# Design review: a minibinder against a calcium-binding protein

The target is a calcium-binding protein, or possibly one domain of it.

Target sequence: MAKSPQNKEAEYEKMLEEATVDCYGEEEEFLGVLCALEDNLKFPFDAIVLVRPVKIVGVDAKKSSLRAGIVMKARIDGCAKEQSAAVFMVDVADKGSENEKWLEWAKWWGRR

Starting binder, 85 residues: MLSEEEKEKILEEILEFLDELKPEAKNFEDSYSLVLVRRYIRFLKEGKLTKEQLEKLDRQVNKTSEEIKKALKKIVKILFEILNQ

In silico complex, binder last:
């Protein structure tokens, strides 16, 4: 059963509260969100960036910022070179997974 | 062996010290590590911190500036001692 938009919003707000406990100000809240993503995403995982299958291998914490948003590290199948991808560009392949939940939460936080 | 009350007091003292250390953060790695330490102290108090998470924190602390690294490494060592009881 798909959740309503209101229930999803409430769940996302609760996830944010948990990620940002004892975080004060925008900078610390952002860092709390990054910490939560690093804790809860299970790398590597399969995704589509634009139309290309990739493996997401991490959060690019140094390239992520309030201004730039959350940036992910991606590796293209058959290519050793690591690339950066804005979180909004990443579609998780395994629908319904915990990775999809956390990535969609990151997109929601970035739209606020 | 430390009682739960003794563990709680030690963790609260560490949290107060982290607040004193915060102004000495000089870069992203310092700020990120300070937030991560507070997060993992909370996880430890809630009984859900893992050894793997604490090992990750230890590696992250190695990336911090010399101004705060010694203090954070001492904190991580104390957290390991509490976790391993």
């Amino acid at each position: 059963m798909a959740k309503s938009p209101q229930n999803k919003e409430a769940e996302y707000e609760k996830m944010l509260e948990e990620a940002t406990v004892d975080c004060y100000g925008e900078e610390e809240e952002f860092l709390g969100v990054l910490c939560a993503l690093e804790d809860n995403l299970k790398f590597p995982f399969d995704a589509i960036v634009l139309v290309r299958p990739v493996k997401i291998v991490g959060v690019d914490a140094k390239k992520s910022s309030l201004r730039a948003g959350i940036v992910m590290k991606a590796r293209i199948d058959g290519c050793a070179k690591e690339q950066s991808a804005a979180v909004f560009m990443v579609d998780v392949a395994d629908k319904g997974s915990e990775n999809e939940k956390w990535l969609e939460w990151a997109k929601w936080w970035g739209r606020r | 062996m430390l009682s739960e009350e003794e563990k709680e007091k030690i963790l609260e003292e560490i949290l107060e010290f982290l607040d004193e250390l915060k102004p000495e953060a000089k870069n992203f790695e310092d700020s990120y590590s300070l937030v991560l330490v507070r997060r993992y102290i909370r996880f430890l108090k809630e009984g859900k911190l893992t050894k793997e998470q604490l090992e990750k924190l230890d590696r992250q602390v190695n990336k911090t500036s010399e101004e705060i690294k010694k203090a954070l490494k001492k904190i991580v060592k104390i957290l390991f001692e509490i976790l391993n009881q």

The site is mostly helical. The target's Phe30, Leu31, Leu34, Cys35 and Ala36 offer nonpolar surface among the acidic Glu18, Glu27, Glu28, Glu38 and Asp39. Its loops contribute Val21 to Cys23, along with Ala61, Lys62, Ser64 and Ser65. The binder meets this surface mainly through helix 2.

All structures and binding outcomes here are computed, not measured. Each trial mutates the parent, meaning the best binder so far, and is compared with it.

## Helix 2 and the flanking salt bridges

Trial 1 makes p.Glu29Tyr in helix 2, and predicted affinity stays about level with the parent's. The glutamate only grazes target Lys62, whereas the tyrosine rests against it. The added contact brings no evident gain, and the mutation is not kept.

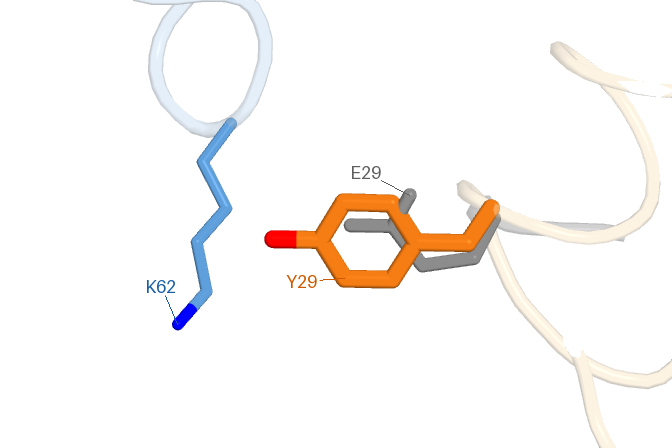
The p.Glu29Tyr mutation beside target Lys62, with the old side chain in gray, the new one in orange and the target in blue. The close-ups each come from a single predicted structure, whose polar contacts are dashed; the discussion ignores those that don't recur across predictions.

Trial 2 combines p.Arg39Lys and p.Tyr40Lys in helix 2 with p.Lys56Asp in helix 3, and the target is expected to be bound far worse than by the parent. The original residues converge on target Asp39, the arginine and lysine through salt bridges and the tyrosine through a hydrogen bond. Binder Arg39 also lies against target Cys35 and Ala36. The variant cannot be placed reliably. Disrupting this cluster while adding an acid near target Asp39 is a plausible cause, though no single mutation can be blamed.

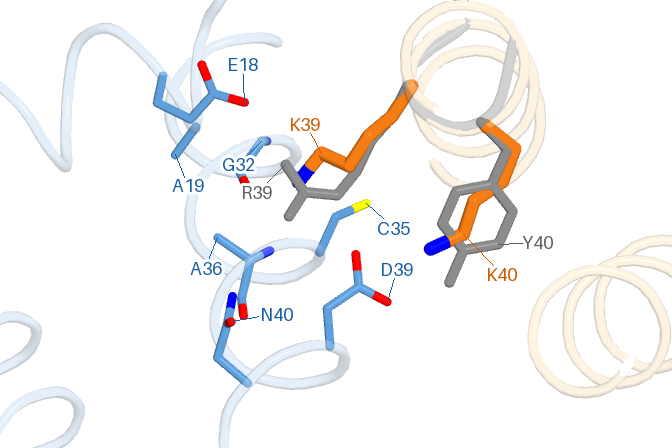
The p.Arg39Lys and p.Tyr40Lys mutations, laid onto the parent's pose near target Cys35, Ala36 and Asp39.

In trial 3, p.Lys22Tyr in helix 1 is predicted to disfavor binding. The parent's lysine forms a salt bridge with target Glu28, which a neutral tyrosine cannot reproduce. That loss may explain the result, but the variant's position on the target is uncertain. The starting design remains the parent.

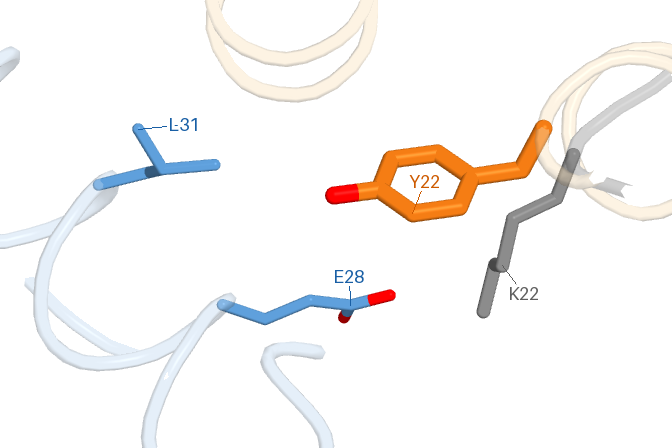
The p.Lys22Tyr mutation with target Glu28 and Leu31.

## Around target Glu38 and Asp39

Trial 4, p.Leu36Arg in helix 2, is classed by the predictions as affinity-enhancing. The leucine lies against target Cys35; the arginine keeps that contact and adds salt bridges to target Glu38 and Asp39. Arginine seems to suit this boundary because its hydrocarbon stem can cover nonpolar surface while its charged tip reaches the acids. Nearby, binder Tyr32 gains a hydrogen bond to target Glu38 and contact with target Leu34 and Ala61. This variant becomes the parent.

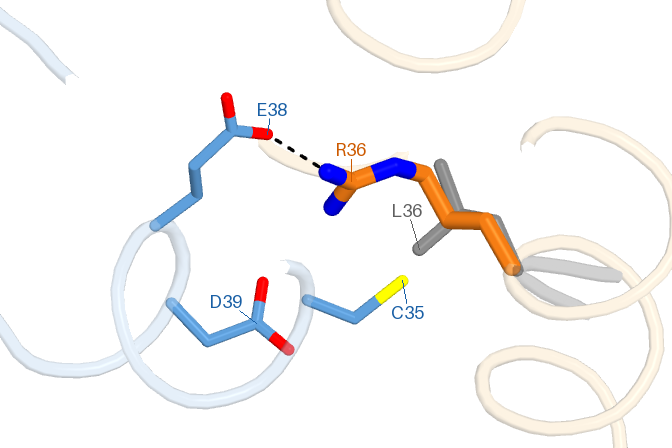
The p.Leu36Arg mutation with target Cys35, Glu38 and Asp39.

Trial 5 brings p.Lys56Arg in helix 3 together with p.Glu67Ile and p.Ile75Val in helix 4, and predicted affinity increases greatly. In this parent, Lys56 hydrogen-bonds to the backbone of target Glu38, whereas its arginine replacement forms a salt bridge with target Asp39. Neither helix 4 position touches the target steadily, before or after. The salt bridge is the most visible explanation, but the other mutations could act through the binder's fold, so credit stays with the set. All three are carried forward.

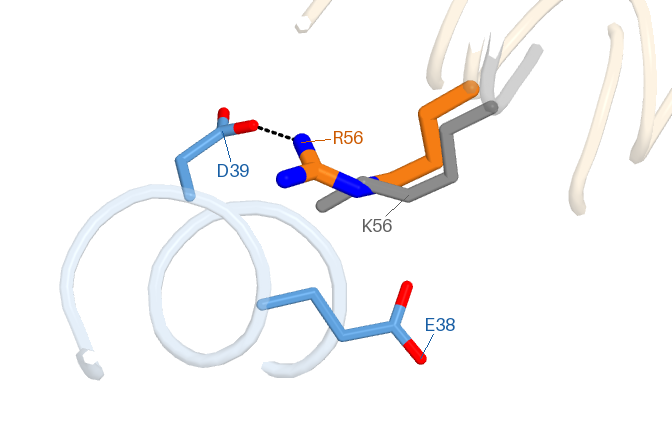
The p.Lys56Arg mutation with target Glu38 and Asp39.

## Along the contact face of helix 2

Following p.Phe28Lys in trial 6, the target is expected to be bound worse than by the parent. The phenylalanine sits against target Leu31 and Ala61. Lysine gives up that packing and hydrogen-bonds to the target backbone at Ala61, Lys62 and Ser64. These bonds apparently fail to repay the cost of exchanging a nonpolar ring for a charge, and the mutation is dropped.

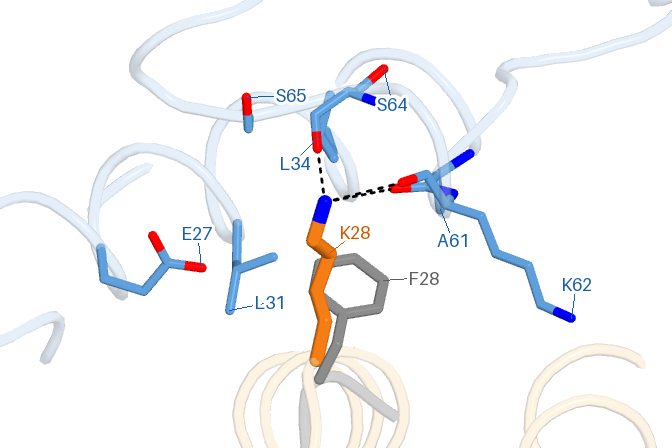
The p.Phe28Lys mutation with target Leu31, Ala61, Lys62 and Ser64.

Applied together in trial 7, p.Ser31Ile and p.Tyr40His strongly disfavor modelled binding. The parent's Ser31 only brushes target Glu27 and Leu31, while its Tyr40 leans on target Asp39 and hydrogen-bonds to it. No dependable arrangement emerges for the variant. The shorter histidine may not reach the acid, or the branched isoleucine may crowd the interface; the trial cannot separate these possibilities.

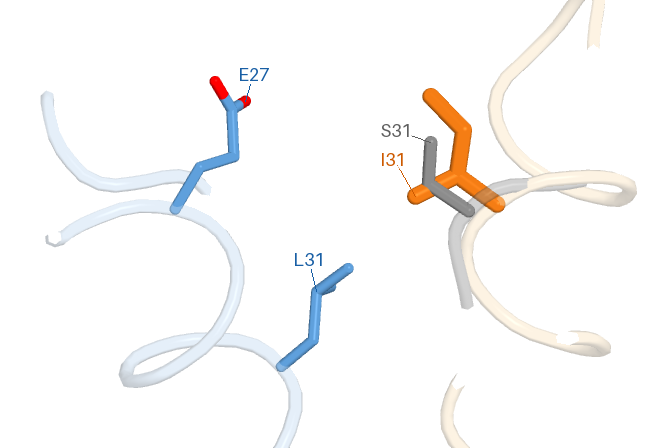
The p.Ser31Ile mutation with target Glu27 and Leu31.

Trial 8 joins p.Tyr32Arg and the reversion p.Arg36Leu with p.Asn62Asp in helix 3, a set computed to be strongly affinity-reducing. Binder Tyr32 covers target Leu31, Leu34, Cys35 and Ala61 and hydrogen-bonds to target Glu38. Arginine in its place offers only a salt bridge to that glutamate. Binder Leu36 still touches target Cys35 but forfeits the salt bridges gained in trial 4, and binder position 62 has no lasting contact either way. The losses at positions 32 and 36 probably both matter.

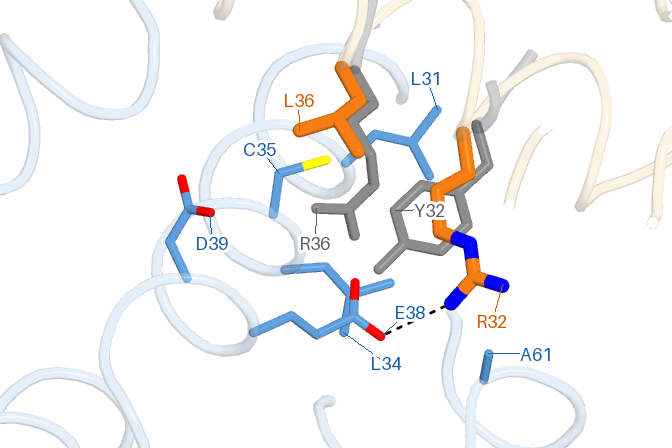
The p.Tyr32Arg and p.Arg36Leu mutations with target Leu31, Leu34, Cys35, Glu38, Asp39 and Ala61.

With p.Tyr40Glu, p.Arg42His and p.Arg56Glu in trial 9, predicted affinity decreases sharply. In the parent, Tyr40 and Arg56 engage target Asp39, while Arg42 hydrogen-bonds to the backbone of target Glu18 and rests on target Val21. The variant's complex is too uncertain to read. Repulsion is a reasonable inference, since glutamates now replace partners of an aspartate, and the histidine's share is unknown.

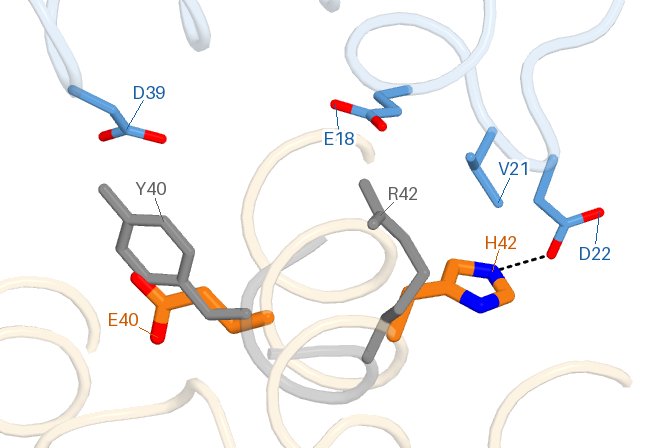
The p.Arg42His and p.Tyr40Glu mutations with target Glu18, Val21, Asp22 and Asp39.

After p.Val35Leu in trial 10, the target is predicted to be bound less well than by the parent. Valine contacts target Glu28 and Leu31, and the larger leucine also reaches target Gly32. Binder Tyr32 gains hydrogen bonds to the target backbone at Leu34 and Cys35, and binder Arg38 trades packing against target Asp22 for a bond to its backbone. However, binder Arg39 loses its contact with target Ala36 and its salt bridge to target Asp39. The extra bulk may shift how helix 2 sits, at a cost greater than the gains.

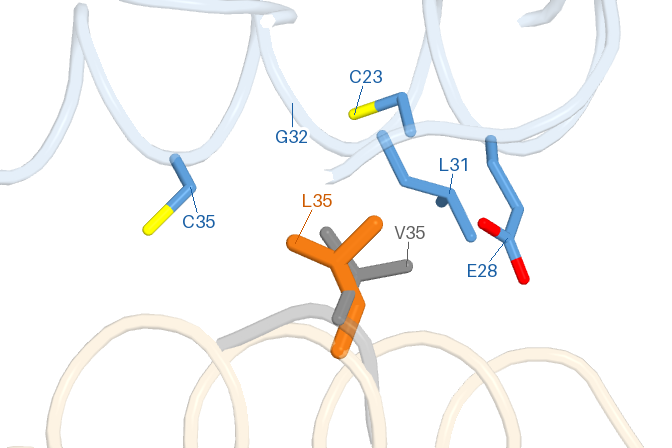
The p.Val35Leu mutation with target Glu28, Leu31 and Gly32.

Trial 11 applies p.Ser31Asn and p.Val37Ala in helix 2 with p.Thr64Ala in a loop, and is roughly binding-neutral in the predictions. Like the serine, the asparagine only skims target Leu31, and binder positions 37 and 64 make no persistent target contact in either form. These peripheral changes seem tolerated, but the parent stays as it is.

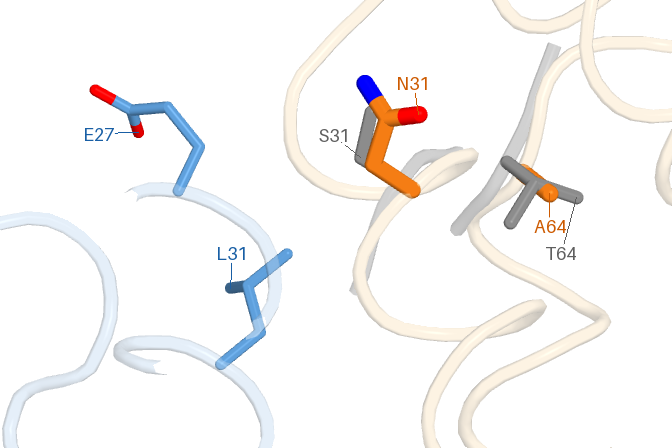
The p.Ser31Asn and p.Thr64Ala mutations, shown with target Glu27 and Leu31.

## Target Leu31 and the neighboring loop

The trial 12 mutant, p.Tyr32Ala, is modelled as strongly affinity-reducing. A methyl group can neither span the target's Leu31, Leu34, Cys35 and Ala61 nor hydrogen-bond to its Glu38, and the variant finds no convincing placement. Because this mutation comes alone, it is direct evidence that the predicted interface depends on the tyrosine.

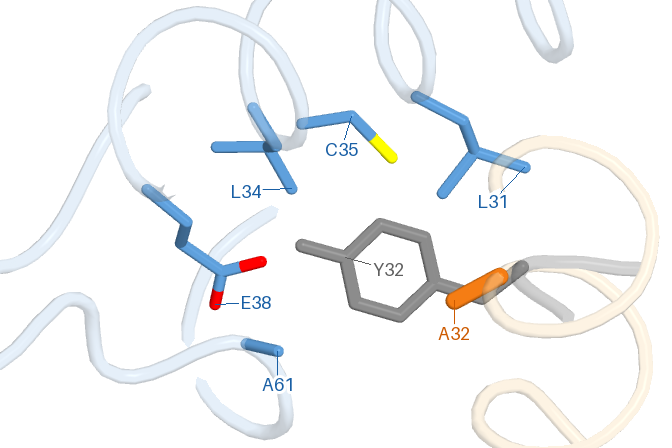
The p.Tyr32Ala mutation with target Leu31, Leu34, Cys35, Glu38 and Ala61.

In trial 13, computed affinity following p.Phe28Asp falls far below the parent's. The ring's packing against target Leu31 and Ala61 disappears, and aspartate establishes no steady contact in return. A short, negative side chain is probably a poor match for a nonpolar patch on an acidic surface.

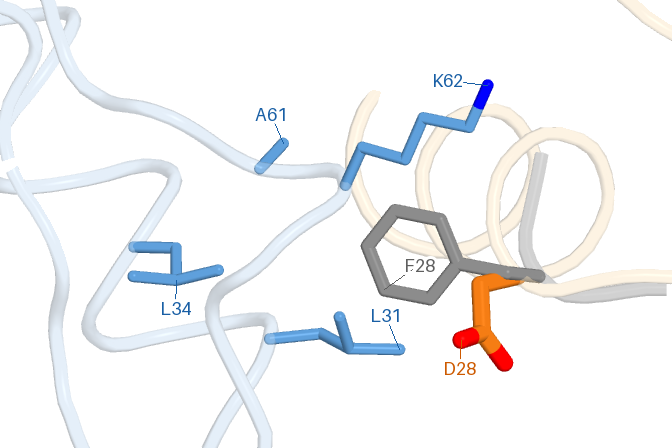
The p.Phe28Asp mutation with target Leu31, Leu34, Ala61 and Lys62.

With p.Phe28Arg in trial 14, the target is expected to be bound worse than by the parent. Arginine loses the contact with target Ala61, yet lies against the target's Phe30 and Leu31, forms a salt bridge with its Glu27 and hydrogen-bonds to its Ser64 backbone. These contacts do not explain the decline. Taken with lysine and aspartate, the result suggests a cost to partly burying either charge here. The parent keeps its phenylalanine.

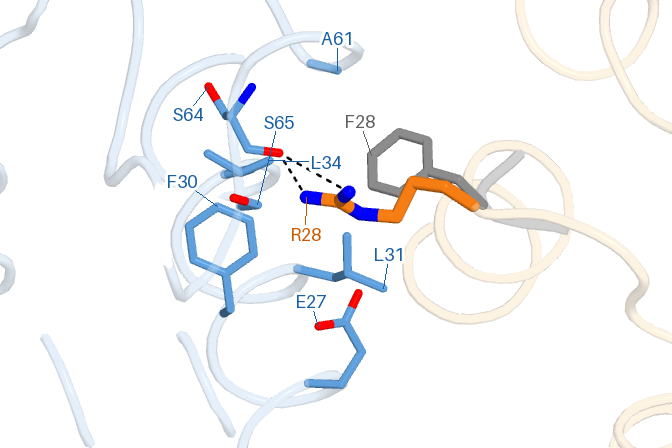
The p.Phe28Arg mutation with target Glu27, Phe30, Leu31 and Ser64.

## Target Cys35, Ala36 and Asp39

In trial 15, p.Arg39Thr with p.Arg56Glu is predicted to disfavor binding heavily. Both parent arginines form salt bridges to target Asp39, and binder Arg39 also covers target Cys35 and Ala36. The variant has no well-defined binding mode. Threonine lacks arginine's reach and charge, and glutamate reverses that charge, so lost complementarity around the aspartate is a likely cause.

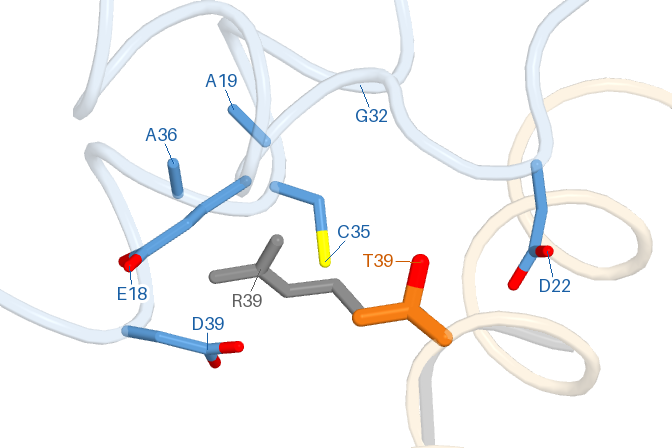
The p.Arg39Thr mutation with target Cys35, Ala36 and Asp39.

Trial 16 pairs p.Arg39Trp with p.Tyr40His, and the predictions class it as strongly affinity-reducing. It replaces both a salt-bridge partner and a hydrogen-bond partner of target Asp39, and no trustworthy geometry results. No acid is added this time, which suggests that losing those partners, perhaps with crowding from tryptophan, is damaging even without added repulsion. The trial 5 design remains the parent.

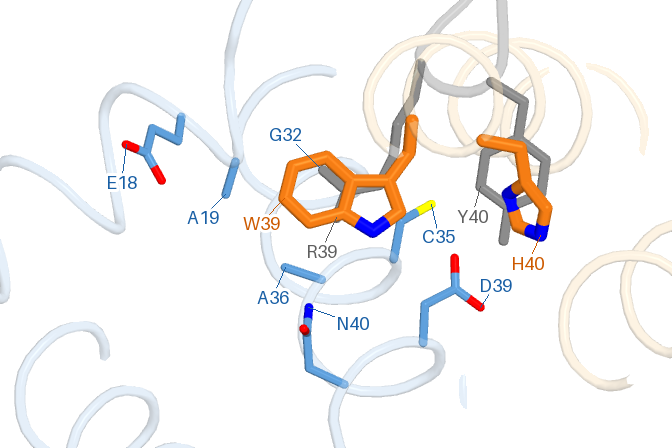
The p.Arg39Trp and p.Tyr40His mutations with target Cys35, Ala36, Asp39 and Asn40.

## The target loop from Ala61 to Ser65

Trial 17 combines p.Phe28Gln in helix 2 with p.Lys63Glu in helix 3, and predicted affinity increases. Glutamine preserves the contact with target Leu31 and replaces packing against target Ala61 with hydrogen bonds to the target backbone at Ala61 and Ser64. Binder Tyr32 also gains bonds to the backbone of target Leu34 and Cys35. Binder Lys63 has no steady contact, whereas the new glutamate just reaches target Lys62.

A neutral amide may satisfy the loop without the cost of a charge, which fits the other results at position 28. The glutamate could also help through attraction to target Lys62, however, and neither mutation is tested alone. Both are kept.

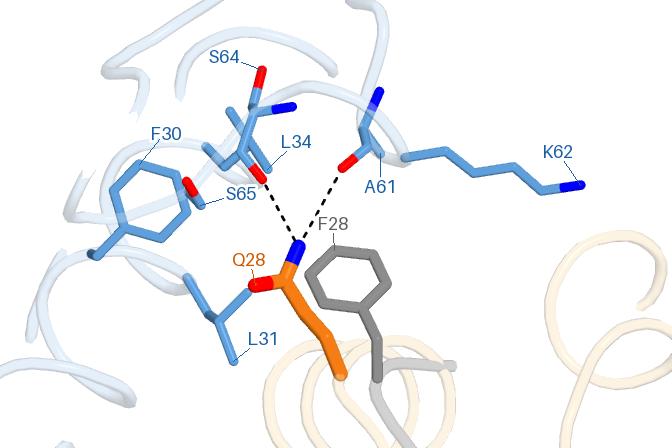
The p.Phe28Gln mutation with target Leu31, Ala61 and Ser64.

## The whole interface

The trial 17 design is the best overall, with predicted binding far better than the starting design's and a confidently modelled interface. It carries p.Phe28Gln, p.Leu36Arg, p.Lys56Arg, p.Lys63Glu, p.Glu67Ile and p.Ile75Val.

Final sequence: MLSEEEKEKILEEILEFLDELKPEAKNQEDSYSLVRVRRYIRFLKEGKLTKEQLERLDRQVNETSEIIKKALKKVVKILFEILNQ

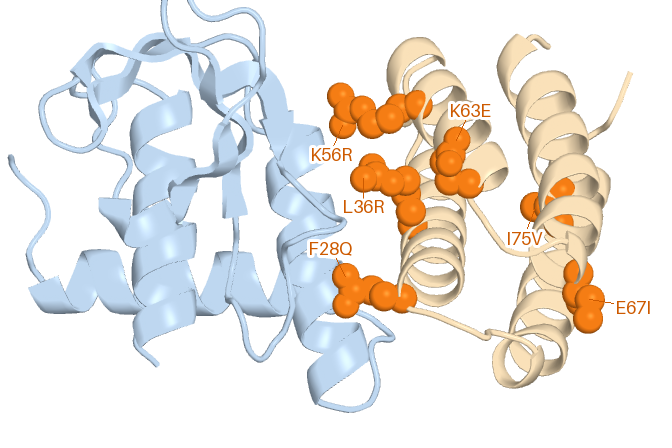
The final complex, with the target in pale blue, the binder in pale orange and side chains that differ from the start as orange spheres.

The predictions favor a binder that covers the target's nonpolar patch around Leu31 and Cys35 while supplying positive charges and hydrogen-bond donors to its Glu38 and Asp39. On the binder, that means tyrosine at 32, a compact valine at 35, and a cluster of Arg36, Arg39, Tyr40 and Arg56. Support for positions 32, 35 and 36 comes from single mutations, while that for 39, 40 and 56 comes from combinations. At the edges, the favored design keeps Lys22 opposite target Glu28 and Arg42 beside target Glu18 and Val21. Binder position 28 does best with an uncharged side chain that reaches target Leu31, particularly glutamine in the company of binder Glu63.

The predictions argue against a charge at binder position 28, truncation at 32, the bulkier leucine at 35, and combinations that strip target Asp39 of its partners or confront it with acids. Extra contacts alone are a poor guide, especially when they displace an existing salt bridge.